# Side chains at a nanobody interface with uroporphyrin-III C-methyltransferase

A tryptophan in a loop was the most distinctive residue at this site on the target, uroporphyrin-III C-methyltransferase. Around it lay a mixture of hydrophobic and charged side chains.

Target sequence: MIYIKRIYDKYTPEEGFRVLVERLWPRGISKEKAHIDLWMKDIAPSTELRKWFNHEDEKWEEFVKRYTIELSGNEEIGKLKELVKEHTKVTFVYSARNVEHNSAVALKNIVESIDSHIS

Starting nanobody: QWQLVESGGGLVQAGGSLRLSCTASGFTISDYLTAWYRQTAGNEREWVAFITNKGYTMYAKSVKGRFTISRDNAKNTVYLQMNSLKPEDTAVYYCATAEKRTTSREDYHWGQGTPVTVSS

Predicted structure:
């Protein structure tokens, strides 16, 4: 099961294996307080794609499409898929304020929709 | 100053075994993620395995079931036990440590490498 949680929300132990999927370490939270098991910064959207998206909800569908293309050539996607296989619960941790349209939501949808196509 | 020194490489026949060591100085290796990579001539470094500060291990598909990564905190050392070696495992093996538990190799501190040759 893949879950999504904002890093600034209160940590609970029931979140399983916590993977930070942001390119930059979130401001204002220490490594000790974040309870992150693995930081996969290179799984995050490119800086260029993130700046182009600029939190504009009308760009969401195009953002997901472009992010999917970036991930098809990304060596980290295989590691992430193996992680999800090996754990009952995996939580993708993000820092953005938009809970509906953020890169962690996009990543979850992409991982769940491409089960057998990426080895 | 952070230093990593690999050792244990050498020449071995196919089907044989080697154990690589990665010894850290200047820091406590168990506080960080440590990874093994390998490189053949003309190619980019290929990820082999990692161990996190909490002891979670992961392996590349090509080595899973044959290689085991482990850590000895008293010796400040990470090991790669390589069994059932194949000629395609021939490479220079590098260990690397990431301060922020990241899998991003741009943020790694690298060792100098130890060569492994597997003859048929």
């Amino acid at each position: 099961m893949i879950y999504i949680k904002r890093i600034y929300d209160k940590y609970t132990p029931e979140e399983g294996f916590r993977v930070l999927v942001e390119r930059l370490w979130p401001r204002g939270i220490s490594k000790e307080k974040a309870h992150i098991d693995l930081w996969m910064k290179d799984i995050a959207p490119s800086t260029e794609l993130r700046k182009w998206f600029n939190h504009e909800d009308e760009k969401w569908e195009e953002f997901v499409k472009r992010y999917t293309i970036e991930l098809s050539g990304n060596e980290e996607i295989g590691k992430l898929k193996e992680l999800v296989k090996e754990h009952t619960k995996v939580t993708f941790v993000y820092s953005a304020r938009n809970v509906e349209h953020n890169s962690a939501v996009a990543l979850k949808n992409i991982v769940e929709s491409i089960d057998s196509h990426i080895s | 100053q952070w230093q990593l020194v690999e050792s244990g490489g050498g020449l071995v026949q196919a089907g044989g075994s080697l154990r690589l060591s990665c010894t850290a100085s200047g820091f406590t290796i168990s506080d960080y993620l440590t990874a093994w990579y390998r490189q053949t001539a003309g190619n980019e470094r290929e990820w082999v395995a990692f161990i996190t500060n909490k002891g979670y291990t992961m392996y590349a598909k090509s080595v899973k079931g044959r290689f085991t990564i482990s850590r000895d905190n008293a010796k400040n050392t990470v090991y790669l036990q390589m069994n059932s070696l194949k000629p395609e495992d021939t490479a220079v093996y590098y260990c690397a440590t990431a301060e922020k538990r990241t899998t991003s190799r741009e943020d790694y501190h690298w060792g100098q490498g130890t060569p492994v040759t597997v003859s048929s």

Nobody measured binding here, and every structure and outcome came from a computational prediction. Numbering runs sequentially along each chain, without an antibody scheme.

The nanobody's CDR3 lay against that tryptophan, target W39, while CDR2 reached target F17, D37, L38 and the helix carrying K79 to E86. Each mutant was made from and compared with the incumbent, the best design up to that point.

## CDR1 and CDR2 around target L38

With L33F and F50I together, the predicted association with the target deteriorated. Binder L33 in CDR1 had only grazed target L38, while F50 in CDR2 rested against it. The mutant could not be placed reliably. Losing the aromatic face at position 50 may have hurt, but the pair did not separate the replacements.

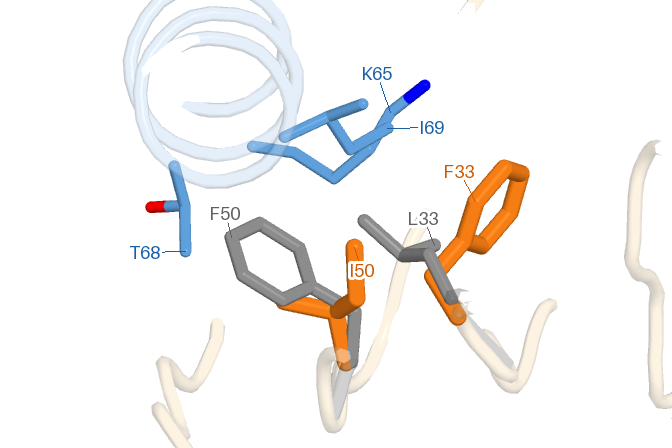
L33F and F50I with target K65, T68 and I69, the old binder overlaid on the new pose (old side chains gray, new ones orange, target residues blue). Here and below, any dashes link polar atoms that lie close in one sampled model; a bond that most other predictions lack is treated as absent in the text.

When L33M was tried alone, modelled binding dropped. Leucine's light touch on target L38 gave way to an uncertain pose. The branched side chain may have supported its neighbours better than flexible methionine, though so slight a contact explained little.

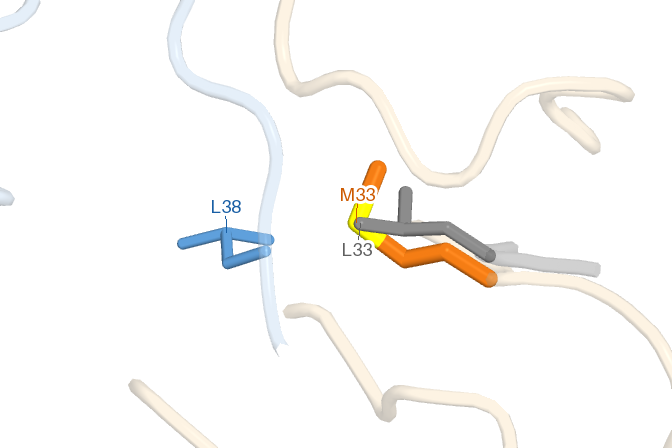
L33M with target L38.

## CDR2 between the target's helix and loop

Put simply, Y56L with M58E made the binder stick less tightly in the prediction. Binder Y56 had lain against target F17, L83 and H87 and hydrogen-bonded to E86, while binder M58 covered target K79, E82 and L83. No dependable pose remained. A carboxylate near target E82 and L83 was a plausible liability, as was losing the ring.

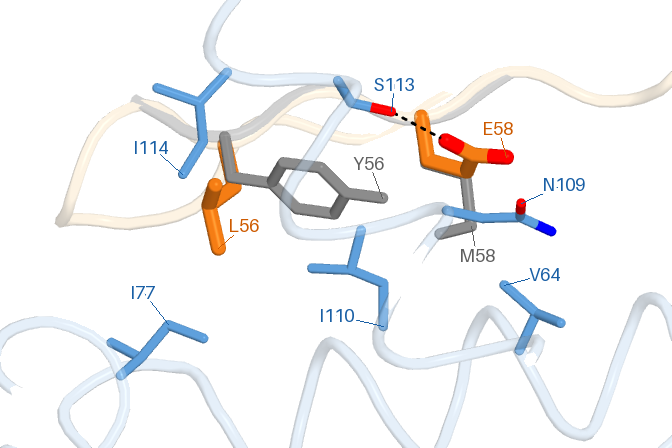
Y56L and M58E with target V64, I77, N109, I110, S113 and I114, the old binder overlaid on the new pose.

With Y56F alone, the computed association seemed to weaken. Phenylalanine kept the ring but lacked the hydroxyl that could bond to target E86. That suggested a role for the polar tip, although the mutant's placement was too uncertain to confirm it.

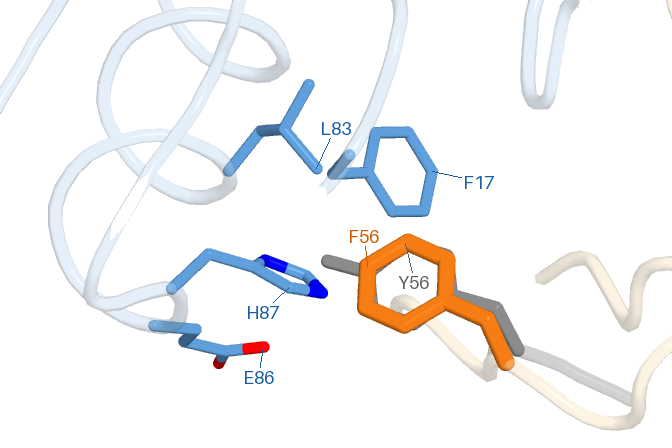
Y56F with target F17, L83, E86 and H87.

M58I was tried next, and predicted binding rose. Isoleucine kept the packing against target E82 and L83 but left K79, which gained hydrogen bonds from binder Y37 and the backbone of binder T103. Framework W47 also met target E82, while binder Y56 lost its contacts with target L83 and E86. The shorter, branched side chain may have let the helix settle differently against the nanobody. This mutant became the incumbent.

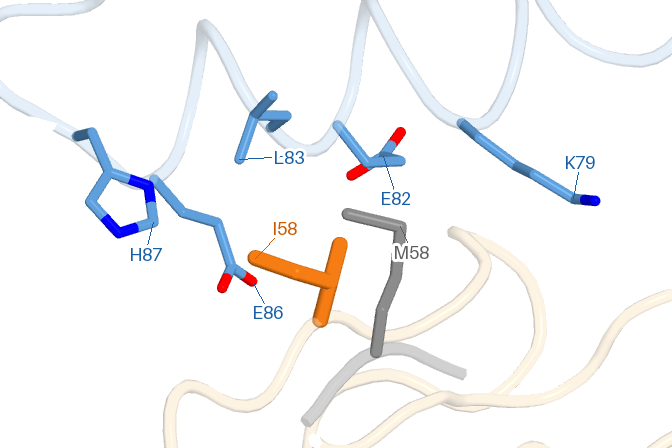
M58I with target K79, E82, L83, E86 and H87.

In short, K54A loosened the modelled grip. Binder K54 had formed a salt bridge with D37 in the target's loop, and alanine made no lasting contact. Loss of that charge pair was the likely cost, and lysine stayed.

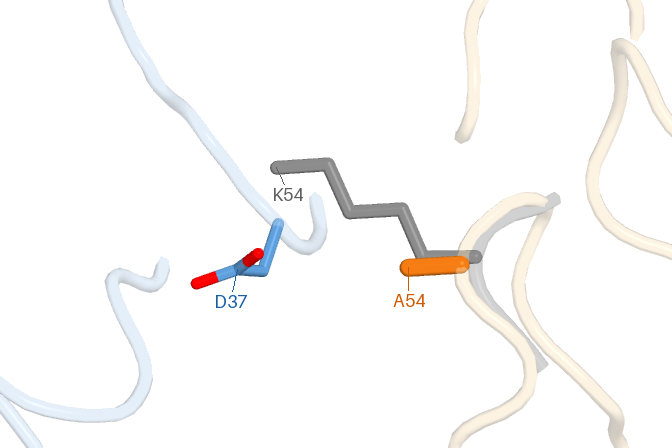
K54A with target D37.

## CDR3 along target W39 and E75

With R101G and R105E, the predicted association deteriorated sharply. Binder R101 had shared a backbone hydrogen bond with target W39, and binder R105 had paired with target E75. The mutant found no convincing pose. Glycine could have made CDR3 too flexible, and glutamate could have repelled target E75.

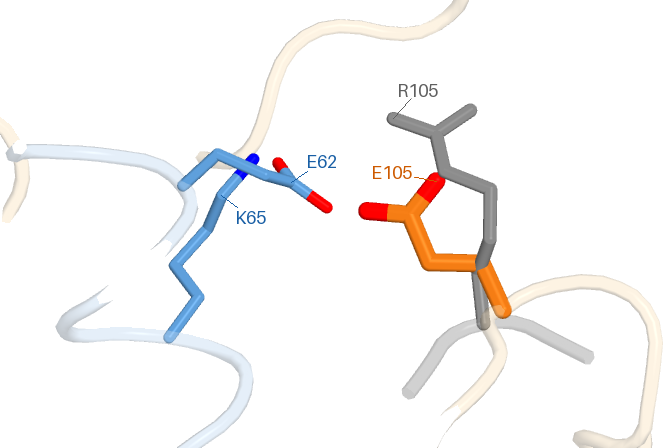
R105E with target E62 and K65, the old binder overlaid on the new pose.

Trying T57I with R105P sent modelled binding far down. T57 in CDR2 had no persistent target partner, whereas binder R105 had its salt bridge to target E75. Afterwards the pose was unresolved. Proline removed the charge and restricted the backbone, a reasonable suspect, though T57I could not be cleared.

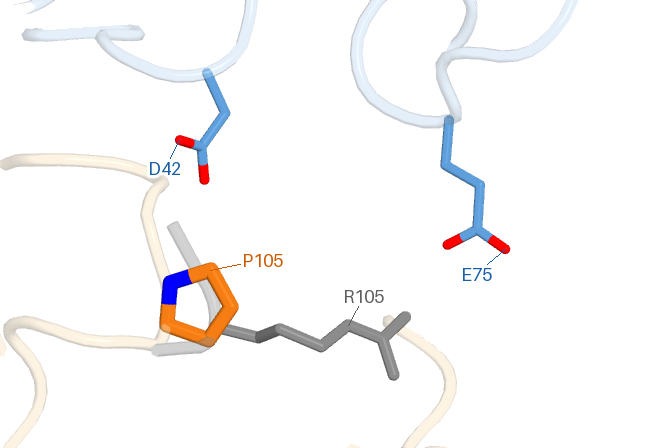
R105P with target D42 and E75.

Put plainly, T57N with S104N left a binder expected to stick far less tightly. Binder S104 had nestled against target K41 and hydrogen-bonded to D42, and the mutant had no trustworthy placement. Asparagine may have been too large there. However, position 57 had changed again, so an indirect effect through CDR2 remained possible.

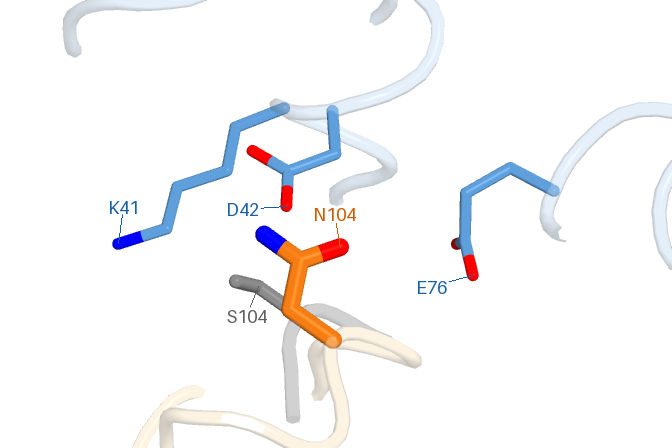
S104N with target K41, D42 and E76.

With T103H, the computed association weakened greatly. Binder T103 had fitted against target L38 and K79, hydrogen-bonded to E76, and used its backbone to bond with W39 and K79. Histidine yielded no reliable pose. Threonine's methyl and hydroxyl apparently suited a tight, partly polar space that a ring did not.

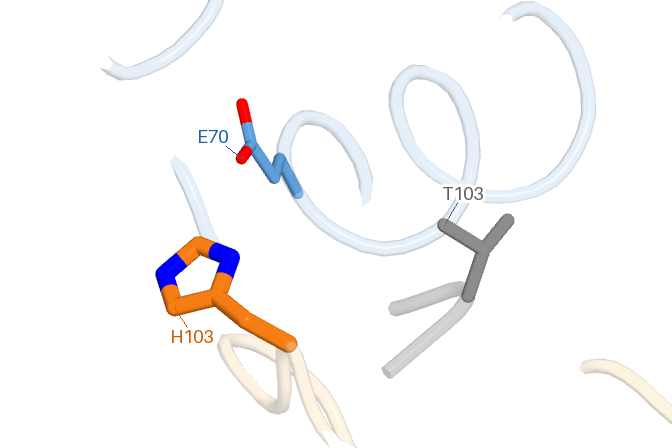
T103H with target E70, the old binder overlaid on the new pose.

When R101L was tried, predicted binding rose substantially. Leucine preserved the backbone hydrogen bond to target W39 and added packing against target K31. A neutral side chain probably sat more comfortably beside that lysine than a positive arginine had. R101L joined M58I in the incumbent.

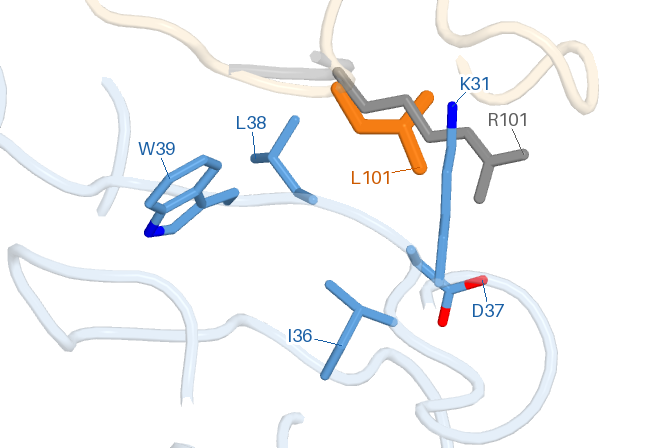
R101L with target K31, I36, D37, L38 and W39.

## The patches at target F17 and W39

Simply put, Y56F on this new background made the modelled binder hold less tightly. The ring still met target F17 but lost H87, and binder L101 lost its packing on target K31. The hydrogen bond to target E86 was already absent from the incumbent, so that bond could not explain both Y56F results.

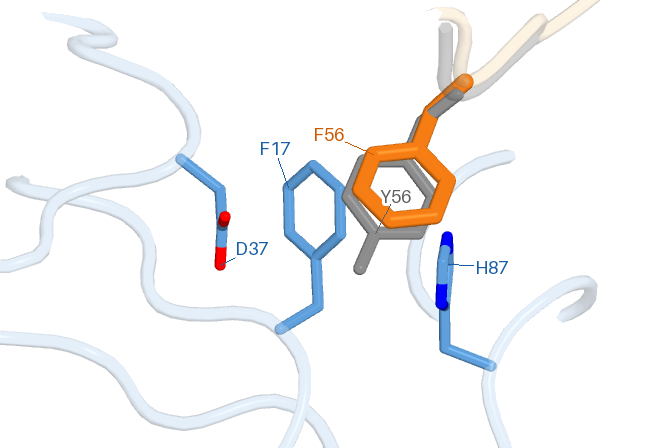
Y56F with target F17, D37 and H87.

With Y56T and K100G, the predicted association improved. Binder T56 kept contact with target F17 but not H87. G100 in CDR3 merely brushed target K31 and W39, where lysine had leaned on W39, and binder L101 lost its packing on target K31. These thinner contacts did not explain the gain. Removing a positive charge near target K31 or freeing the loop might have helped, but neither replacement was tested alone. Both were carried forward.

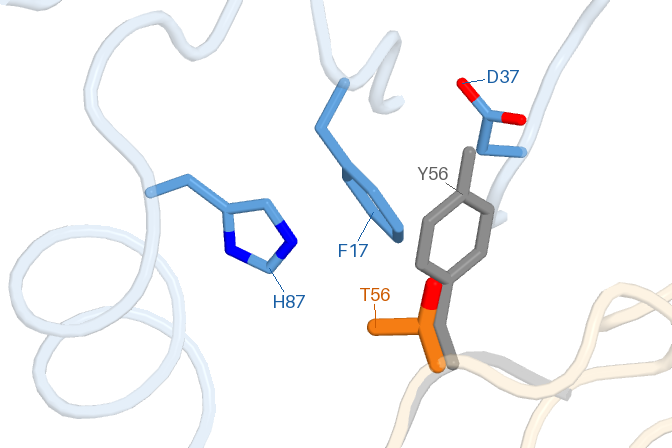
Y56T with target F17, D37 and H87.

## CDR3 beside target K41, D42 and E75

T103R and D107W were tried together, and computed binding fell steeply. Binder R103 lay against target D42, N74, E75 and E76, giving up threonine's contacts with L38, W39 and K79. Binder W107 only skimmed target K41, where aspartate had formed a salt bridge. Binder T102 also lost its hold on target W39. New contacts, including a salt bridge from binder E99 to target K31, apparently could not compensate for the rearranged interface.

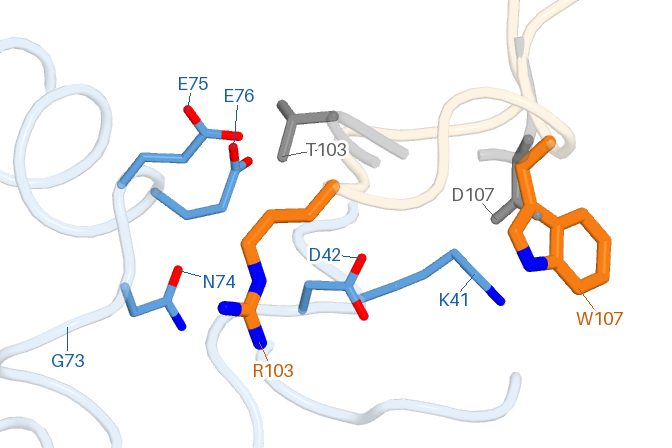
T103R and D107W with target K41, D42, G73, N74, E75 and E76, the old binder overlaid on the new pose.

In brief, R105Y weakened the predicted hold. Arginine's salt bridge with target E75 disappeared, and tyrosine scarcely reached target D42. A neutral ring seemed a poor substitute for a long, positive side chain on this acidic patch.

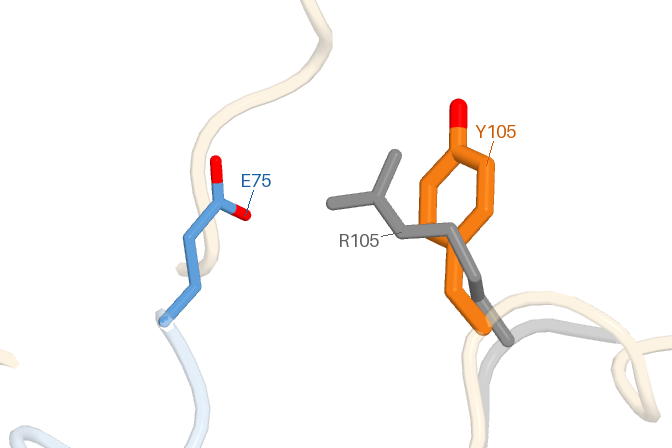
R105Y with target E75.

With T56Y and S104D, the modelled association deteriorated markedly. Binder Y56 regained target H87. Binder D104 formed a salt bridge with target K41, but placed its negative charge near target D42, serine's former hydrogen-bond partner. Binder T103 also lost its backbone bond to target K79. Since earlier incumbents had carried Y56, repulsion at position 104 was the likelier cause, though it was not isolated.

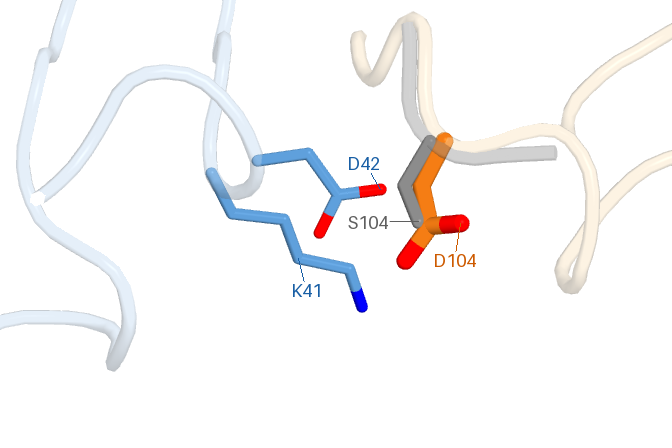
S104D with target K41 and D42.

When D107I was tried, binding dropped in the prediction. Aspartate had paired with target K41, while isoleucine found no stable partner. This suggested that the negative charge was useful here.

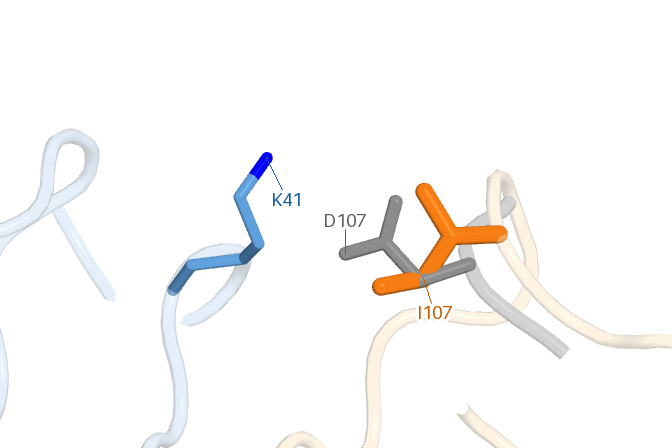
D107I with target K41.

## The interface as a whole

The best design overall carried Y56T, M58I, K100G and R101L. Its predicted binding was far better than the start's, and its interface was modelled with confidence.

Final sequence: QWQLVESGGGLVQAGGSLRLSCTASGFTISDYLTAWYRQTAGNEREWVAFITNKGTTIYAKSVKGRFTISRDNAKNTVYLQMNSLKPEDTAVYYCATAEGLTTSREDYHWGQGTPVTVSS

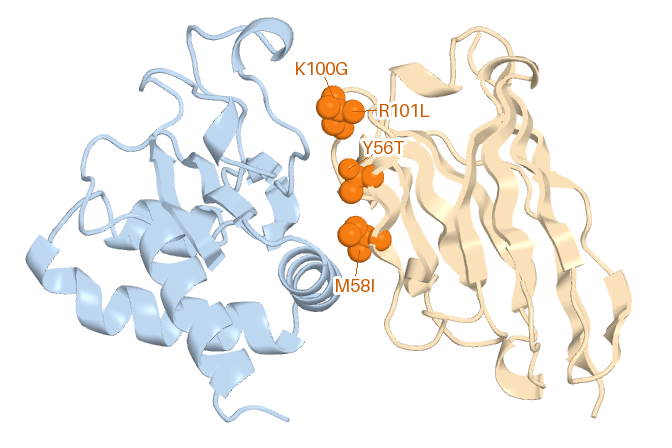
The final complex, with the target pale blue, the binder pale orange and side chains that differ from the start as orange spheres.

The predictions favored a CDR3 that hydrogen-bonded to the backbone of target W39 through binder positions 101 to 103, with neutral leucine at 101 and compact threonine at 103. Small, uncharged serine suited position 104, between target K41 and D42. They also favored complementary charges: binder K54 with target D37, binder R105 with target E75, and binder D107 with target K41.

Elsewhere on the binder, they preferred isoleucine at 58 against the target's helix, leucine at 33, and T56 together with G100. Binder F50 stayed on target L38, although its contribution was never isolated. The changes to avoid, according to these predictions, were bulk at 103, phenylalanine at 56, loss of those salt bridges and, probably, a larger or acidic side chain at 104.